Q: The target is a DUF600 family protein from a Clostridiaceae bacterium: MFDDQLLYTWATCELAGYRKGYITVKLDFKTNVLSWKDSNYWFNNFVRGLPKSQMKPLYDVISRFVEEYRDKSYETMETPQLYVWNVQVSDDNNNTLELSGYDTDSEIWQELVEAIEKAGHRDFKL

The starting minibinder is: SPEEEMERDVLNLATLIPKLLKAGPGELDGEFAAVTKQYEKTAPKAKEDDRKFATLLYRKAYRAAQ

Structure prediction before any mutation:
């Protein structure tokens, strides 16, 4: 645990493509555990504890993503796209917030992707 | 087939989302409930890879319906 007062204790970041498979990244911020599941490359699936120095930046990016996307200032696409993403976060009492969208080109989405890829040492793309 | 049912769910959800974003409160509750019921019937029968895209579309539709 890298902070005594975590707003979120876990998160799930998912990316799916129409007939392209999916990637699910699960994060436990109390235990600093990352879980990676890729439907196309199952041999790359893993569960691993991360140092605080690697988990903290990812937590910060996810927190910023949730705060910015919550007001829907970044939701610009109404029609189905090749990809859809979902980000879910929860506090220690299982009060959850779930966000989803089509836009994979936004600056905040790409910042999240970069943080996930750095932590997982894998491409977070389909 | 389960694959054909999942494709139908994807089409139904994809068609519904823009309608939900334009609708007033409660206007499409019946249609959303019907699509939800069909999705819940078919999703357990599909392979995880095939249904995941539909699952994330459903979550987006649910949020649009709020």
């Amino acid at each position: 645990m890298f902070d005594d007062q975590l707003l979120y204790t876990w998160a799930t970041c998912e990316l799916a493509g129409y007939r392209k498979g999916y990637i699910t990244v699960k994060l436990d911020f109390k235990t600093n555990v990352l879980s990676w599941k890729d439907s196309n490359y199952w041999f790359n699936n893993f569960v691993r504890g991360l140092p605080k120095s690697q988990m903290k930046p990812l937590y910060d990016v996810i927190s910023r993503f949730v705060e910015e996307y919550r007001d829907k200032s970044y939701e610009t696409m109404e029609t189905p796209q090749l990809y859809v993403w979902n980000v879910q976060v929860s506090d220690d009492n299982n009060n959850t917030l779930e966000l989803s969208g089509y836009d994979t080109d936004s600056e905040i989405w790409q910042e999240l992707v970069e943080a996930i890829e750095k932590a997982g040492h894998r491409d977070f793309k389909l | 087939s389960p694959e054909e049912e999942m494709e139908r769910d994807v089409l139904n959800l994809a068609t519904l989302i823009p309608k939900l974003l334009k609708a007033g409160p409660g206007e499409l509750d019946g249609e959303f409930a019907a699509v939800t019921k069909q999705y819940e019937k078919t999703a357990p029968k599909a392979k995880e890879d095939d249904r995941k895209f539909a699952t994330l579309l459903y979550r987006k539709a649910y949020r649009a319906a709020q």

A: All structures and binding outcomes here are computed predictions, not experimental measurements.

Q: Binder Phe53, on helix 3, lies against target Ala16, Gly17, Tyr18, Leu82, Tyr83 and Val84. Will F53L let the binder engage the target more strongly?

A: No, far less strongly, the prediction says. The mutant cannot be placed reliably. Leucine probably covers this broad, largely nonpolar patch less well than a flat ring.

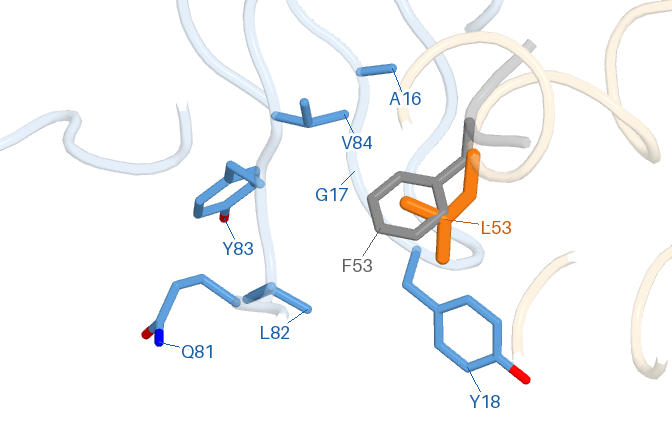
F53L overlaid on the template's pose, with the old side chain gray, the new one orange and target residues, including Tyr18 and Val84, blue. Only one of the repeated predictions is pictured each time, with dashes for its possible hydrogen bonds; the text goes by what most predictions agree on, which may be fewer bonds.

Q: Binder Glu48, on helix 3, rests on and hydrogen-bonds to target Tyr22 and forms a salt bridge with target Lys37. With E48Y, is binding tightened or loosened?

A: Loosened, by the look of the prediction. Tyrosine's contacts are uncertain, but it lacks the charge to pair with that lysine, a likely cost.

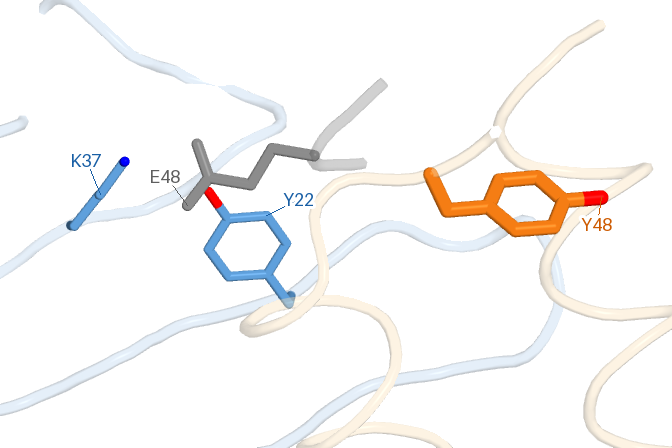
E48Y overlaid on the template's pose, beside target Tyr22 and Lys37.

Q: Binder Leu57, on helix 3, touches target Tyr102. Is L57P beneficial, detrimental or neutral?

A: Strongly detrimental to predicted binding, with no dependable bound arrangement. Proline cannot donate a backbone hydrogen bond, so it may distort the helix that carries most of the interface.

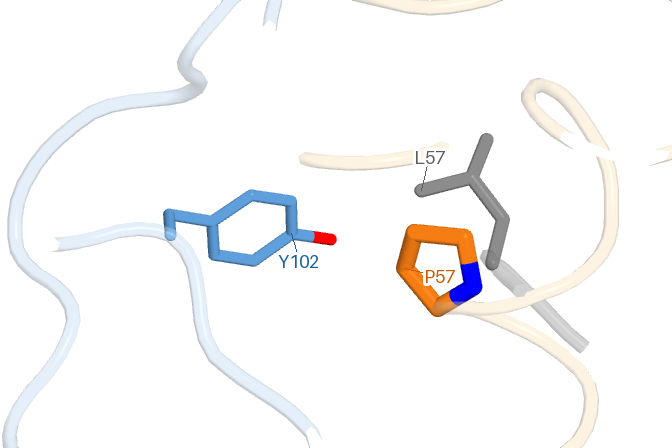
L57P beside target Tyr102.

Q: What verdict would you give L57F, at that same contact with target Tyr102?

A: Unfavourable; predicted binding goes down. Where the ring would sit is unclear. It is still hydrophobic, so its bulk or shape may be the problem.

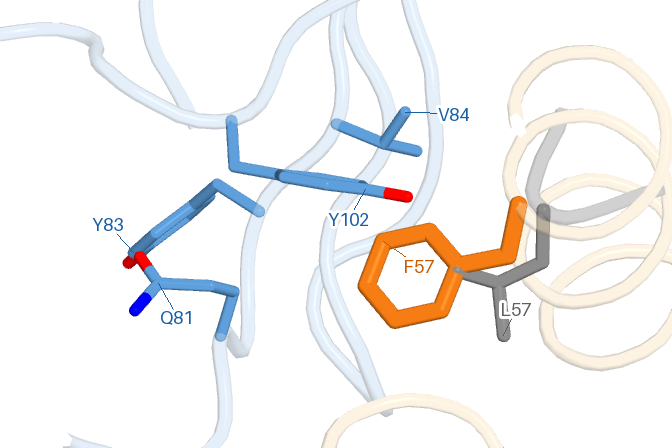
L57F near target Val84 and Tyr102.

Q: Binder Leu56, on helix 3, nestles among target Glu14, Ala16, Val84 and Asn86. Will L56K let the binder engage more strongly?

A: No, it is expected to engage far less strongly, and no clear placement emerges. Burying a charge against the target's alanine and valine probably costs more than pairing with its glutamate could repay.

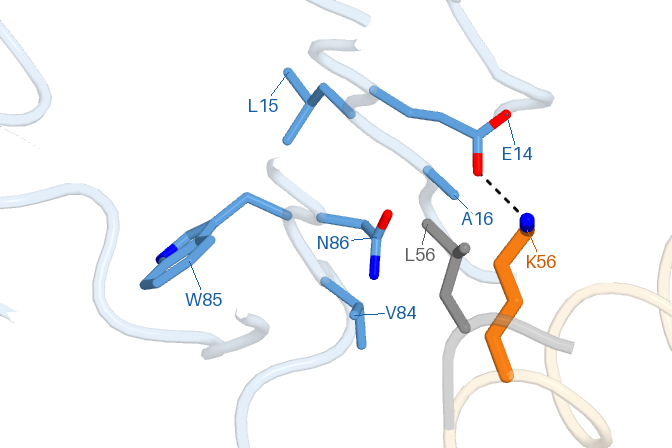
L56K among target Glu14, Ala16, Val84 and Asn86.

Q: Binder Leu21, on helix 1, leans on target Glu78. Does L21K tighten or loosen binding?

A: Seemingly neither, as modelled, so the starting design remains the template. Lysine only grazes target Glu75 and forms no salt bridge, which may be why the acidic loop does not reward its charge.

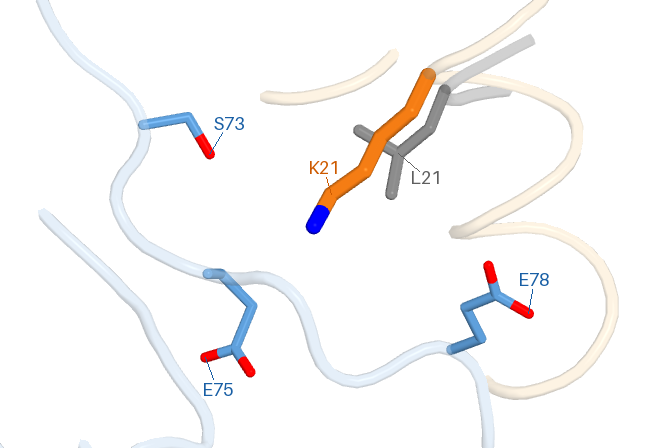
L21K near target Glu75 and Glu78.

Q: E48I replaces the binder glutamate that engages target Tyr22 and Lys37. Choose one label: beneficial, detrimental or neutral.

A: Detrimental, in the prediction, and the binder's position is uncertain. Isoleucine can supply neither the hydrogen bond nor the salt bridge. Together with E48Y, this suggests that the carboxylate matters.

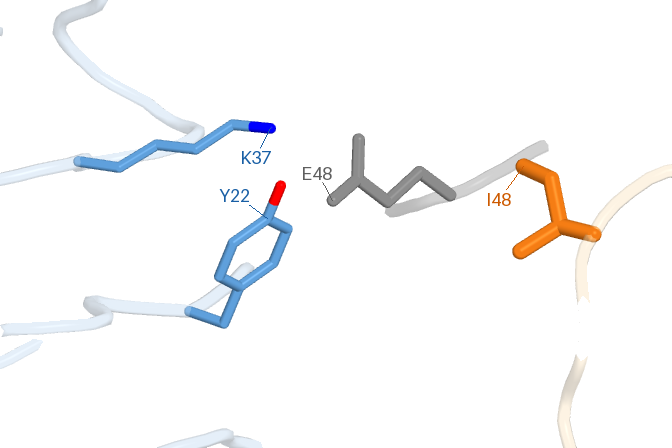
E48I overlaid on the template's pose, beside target Tyr22 and Lys37.

Q: What is your verdict on F53N, where the binder's ring spans the patch around target Tyr18 and Val84?

A: Unfavourable; computed binding falls steeply. No trustworthy contacts emerge, but a small polar amide seems a poor match for that surface.

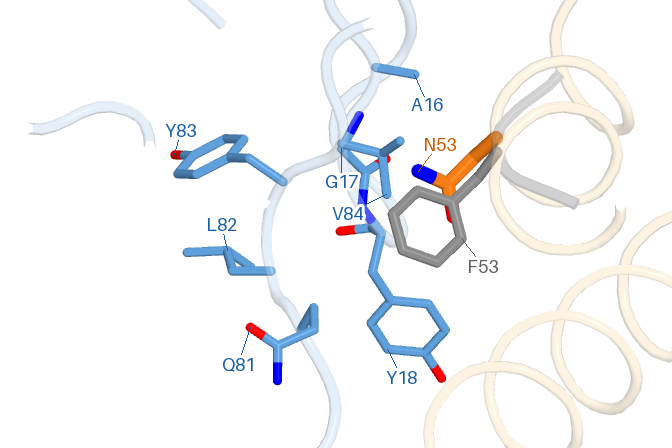
F53N near target Ala16, Tyr18 and Val84.

Q: Will F53T, replacing the same ring on the same patch, give stronger engagement?

A: No, far weaker engagement is predicted, again without a settled placement. Threonine is short and less suited to a helix. Since leucine also fares badly, the missing ring is the likelier common cause.

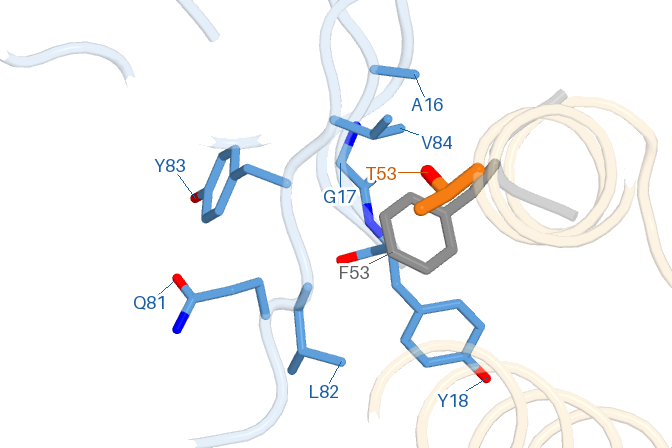
F53T near target Ala16, Tyr18 and Val84.

Q: L21Y replaces the binder leucine beside target Glu78. Is binding tightened or loosened?

A: Greatly tightened, by the look of the prediction, and this mutant becomes the template. Tyrosine lies against target Thr76 and Tyr102, perhaps because a long ring with a polar tip can bridge these loops. Other contacts shift too: binder Glu7 and Leu11 gain contact with target Tyr18, and binder Thr15 takes over from Ala14 against target Pro80.

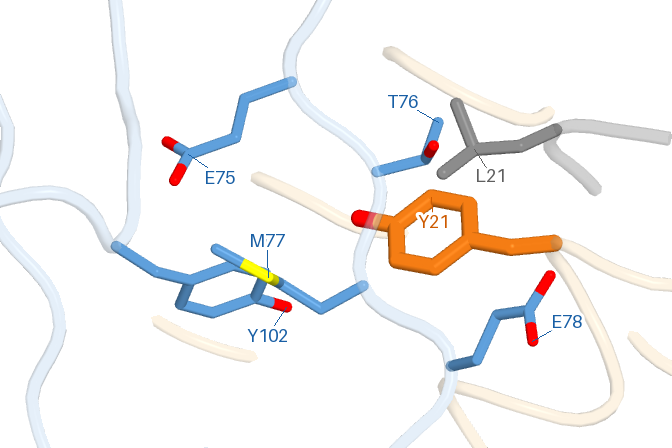
L21Y near target Thr76, Glu78 and Tyr102.

Q: In this template, binder Phe53 still covers the patch around target Tyr18 and Val84. Is F53N now beneficial, detrimental or neutral?

A: Severely detrimental to predicted binding, with no reliable complex. Binder Tyr21 apparently cannot make up for losing this ring.

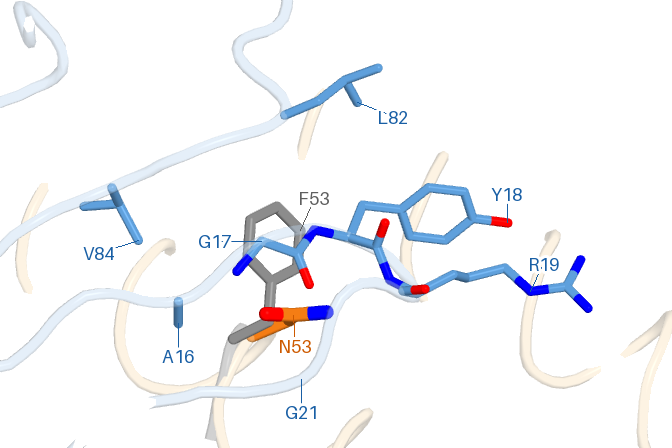
F53N overlaid on the template's pose, near target Tyr18, Leu82 and Val84.

Q: Binder Lys47, in a loop, has no lasting target contact, while Asp49, on helix 3, touches target Gly21 and hydrogen-bonds to target Ser39. What verdict would you give K47N/D49G?

A: Favourable; predicted binding goes up, and both substitutions join the template. Asn47 also lacks a steady partner, and Gly49 just brushes target Gly21 and Tyr22. Binder Asp50 now meets target Tyr18 and binder Tyr21 meets target Glu75, while some helix 1 contacts lapse. Removing the aspartate side chain may let the binder settle differently, but neither substitution can be credited alone.

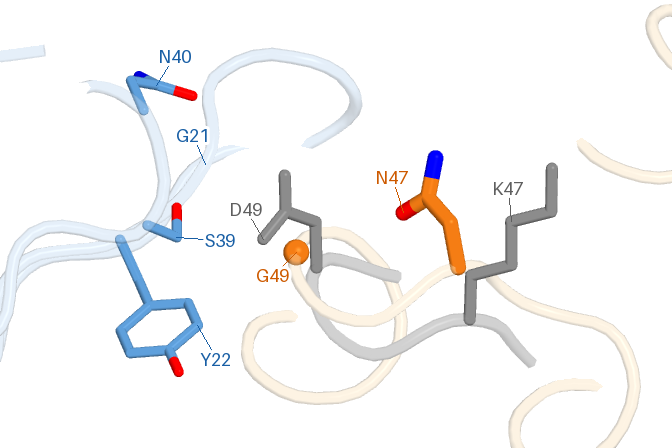
K47N/D49G with target Gly21, Tyr22, Ser39 and Asn40.

Q: Binder Ala14, on helix 1, touches target Pro80 in this template. Will A14Q let the binder engage more strongly?

A: Yes, more strongly, as computed, and it is carried forward. Glutamine keeps the proline contact and hydrogen-bonds to the backbone of target Gln81. That extra reach plausibly explains the gain, although binder Tyr21 loses touch with target Glu75.

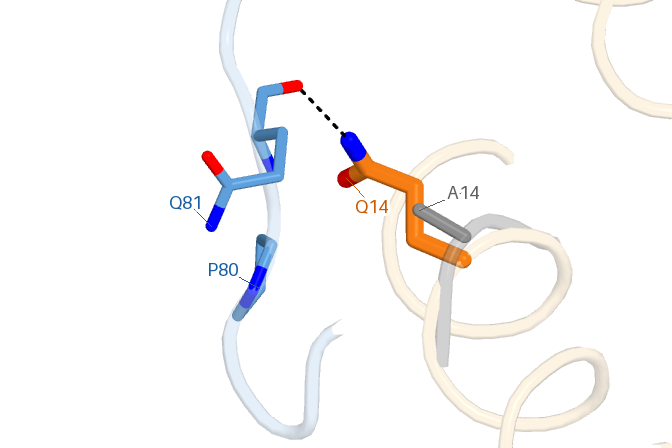
A14Q beside target Pro80 and Gln81.

Q: Binder Lys52, on helix 3, lies along target Tyr22 and Glu14, forming a salt bridge with the latter. Does K52A tighten or loosen binding?

A: It loosens it greatly, going by the prediction. Alanine still touches the tyrosine but loses the glutamate, and binder Gln14 loses its backbone hydrogen bond. The missing charge pair is the likeliest cause.

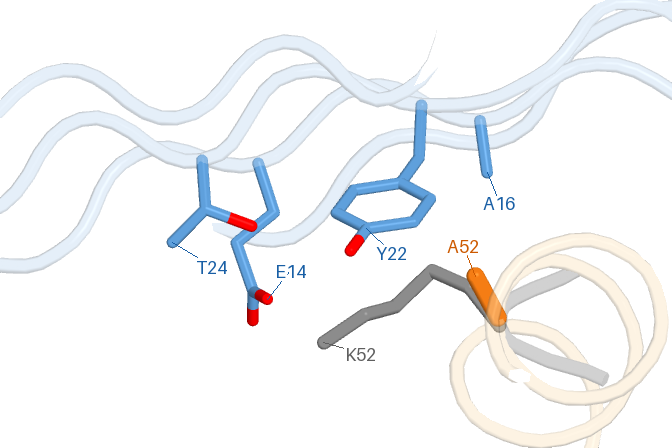
K52A near target Glu14 and Tyr22.

Q: Binder Leu56 now contacts target Glu14, Val84 and Asn86. Which label fits L56I: beneficial, detrimental or neutral?

A: Detrimental, as modelled. Isoleucine keeps target Val84 and Asn86 but loses Glu14. Elsewhere, binder Asp50 gains a salt bridge with target Arg19, while binder Tyr21 leaves target Thr76. Branching closer to the backbone probably fits this site less well, even at equal size.

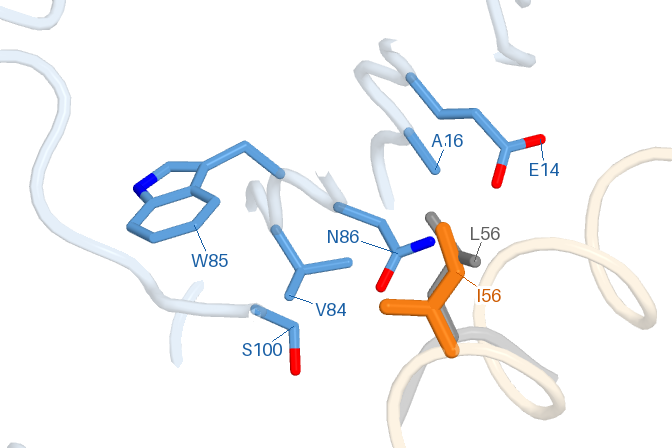
L56I among target Glu14, Val84 and Asn86.

Q: Binder Tyr21 now rests against target Tyr74 and Thr76. What verdict would you give Y21M?

A: Neutral; predicted binding is about flat, and the template keeps tyrosine. Methionine only skims target Glu75, while binder Lys60 gains a hydrogen bond to the backbone of target Ser100. The contacts do not readily explain the tie, but the ring appears dispensable in this template.

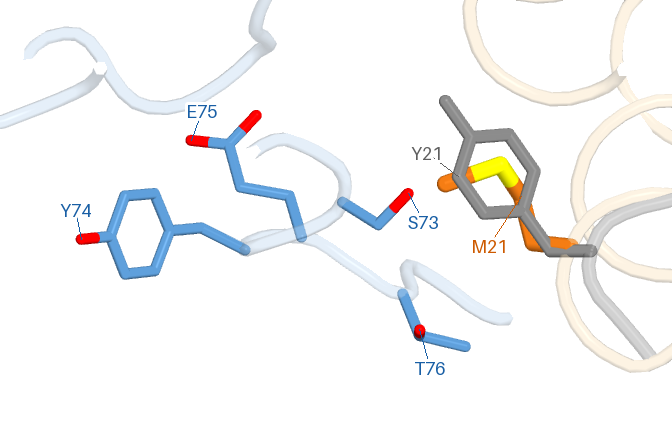
Y21M near target Tyr74, Glu75 and Thr76.

Q: Which design comes out best overall?

A: The one carrying A14Q/L21Y/K47N/D49G, which has a confidently modelled interface and is predicted to bind far better than the start: SPEEEMERDVLNLQTLIPKLYKAGPGELDGEFAAVTKQYEKTAPKANEGDRKFATLLYRKAYRAAQ

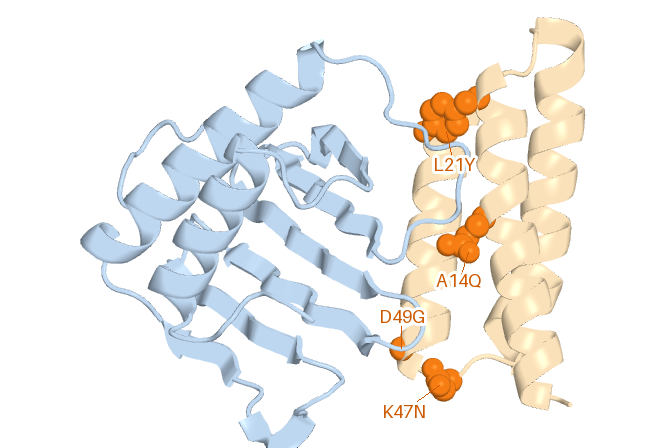
The whole final complex, with the target pale blue, the binder pale orange and the side chains that differ from the start as orange spheres.

Q: What does this target want from a binder?

A: The predictions favour a helix laid across the target's strands, with a closely fitted hydrophobic centre: a ring at binder position 53 and leucines at 56 and 57. Beside it, they favour complementary charges, binder Glu48 for target Lys37 and binder Lys52 for target Glu14. Binder Arg59, Lys60 and Arg63 add polar contacts, though no mutant tests them.

Against the target's loops, they favour a glutamine at binder position 14 that reaches the backbone, and tyrosine at 21, with methionine about as good in the final template. Binder Asn47 and Gly49 are supported only as a pair.

They disfavour smaller side chains at 53, losing the charge at 48 or 52, lysine at 56 and proline at 57. Even isoleucine at 56 and phenylalanine at 57 lower predicted binding, so shape appears to matter as well as hydrophobicity.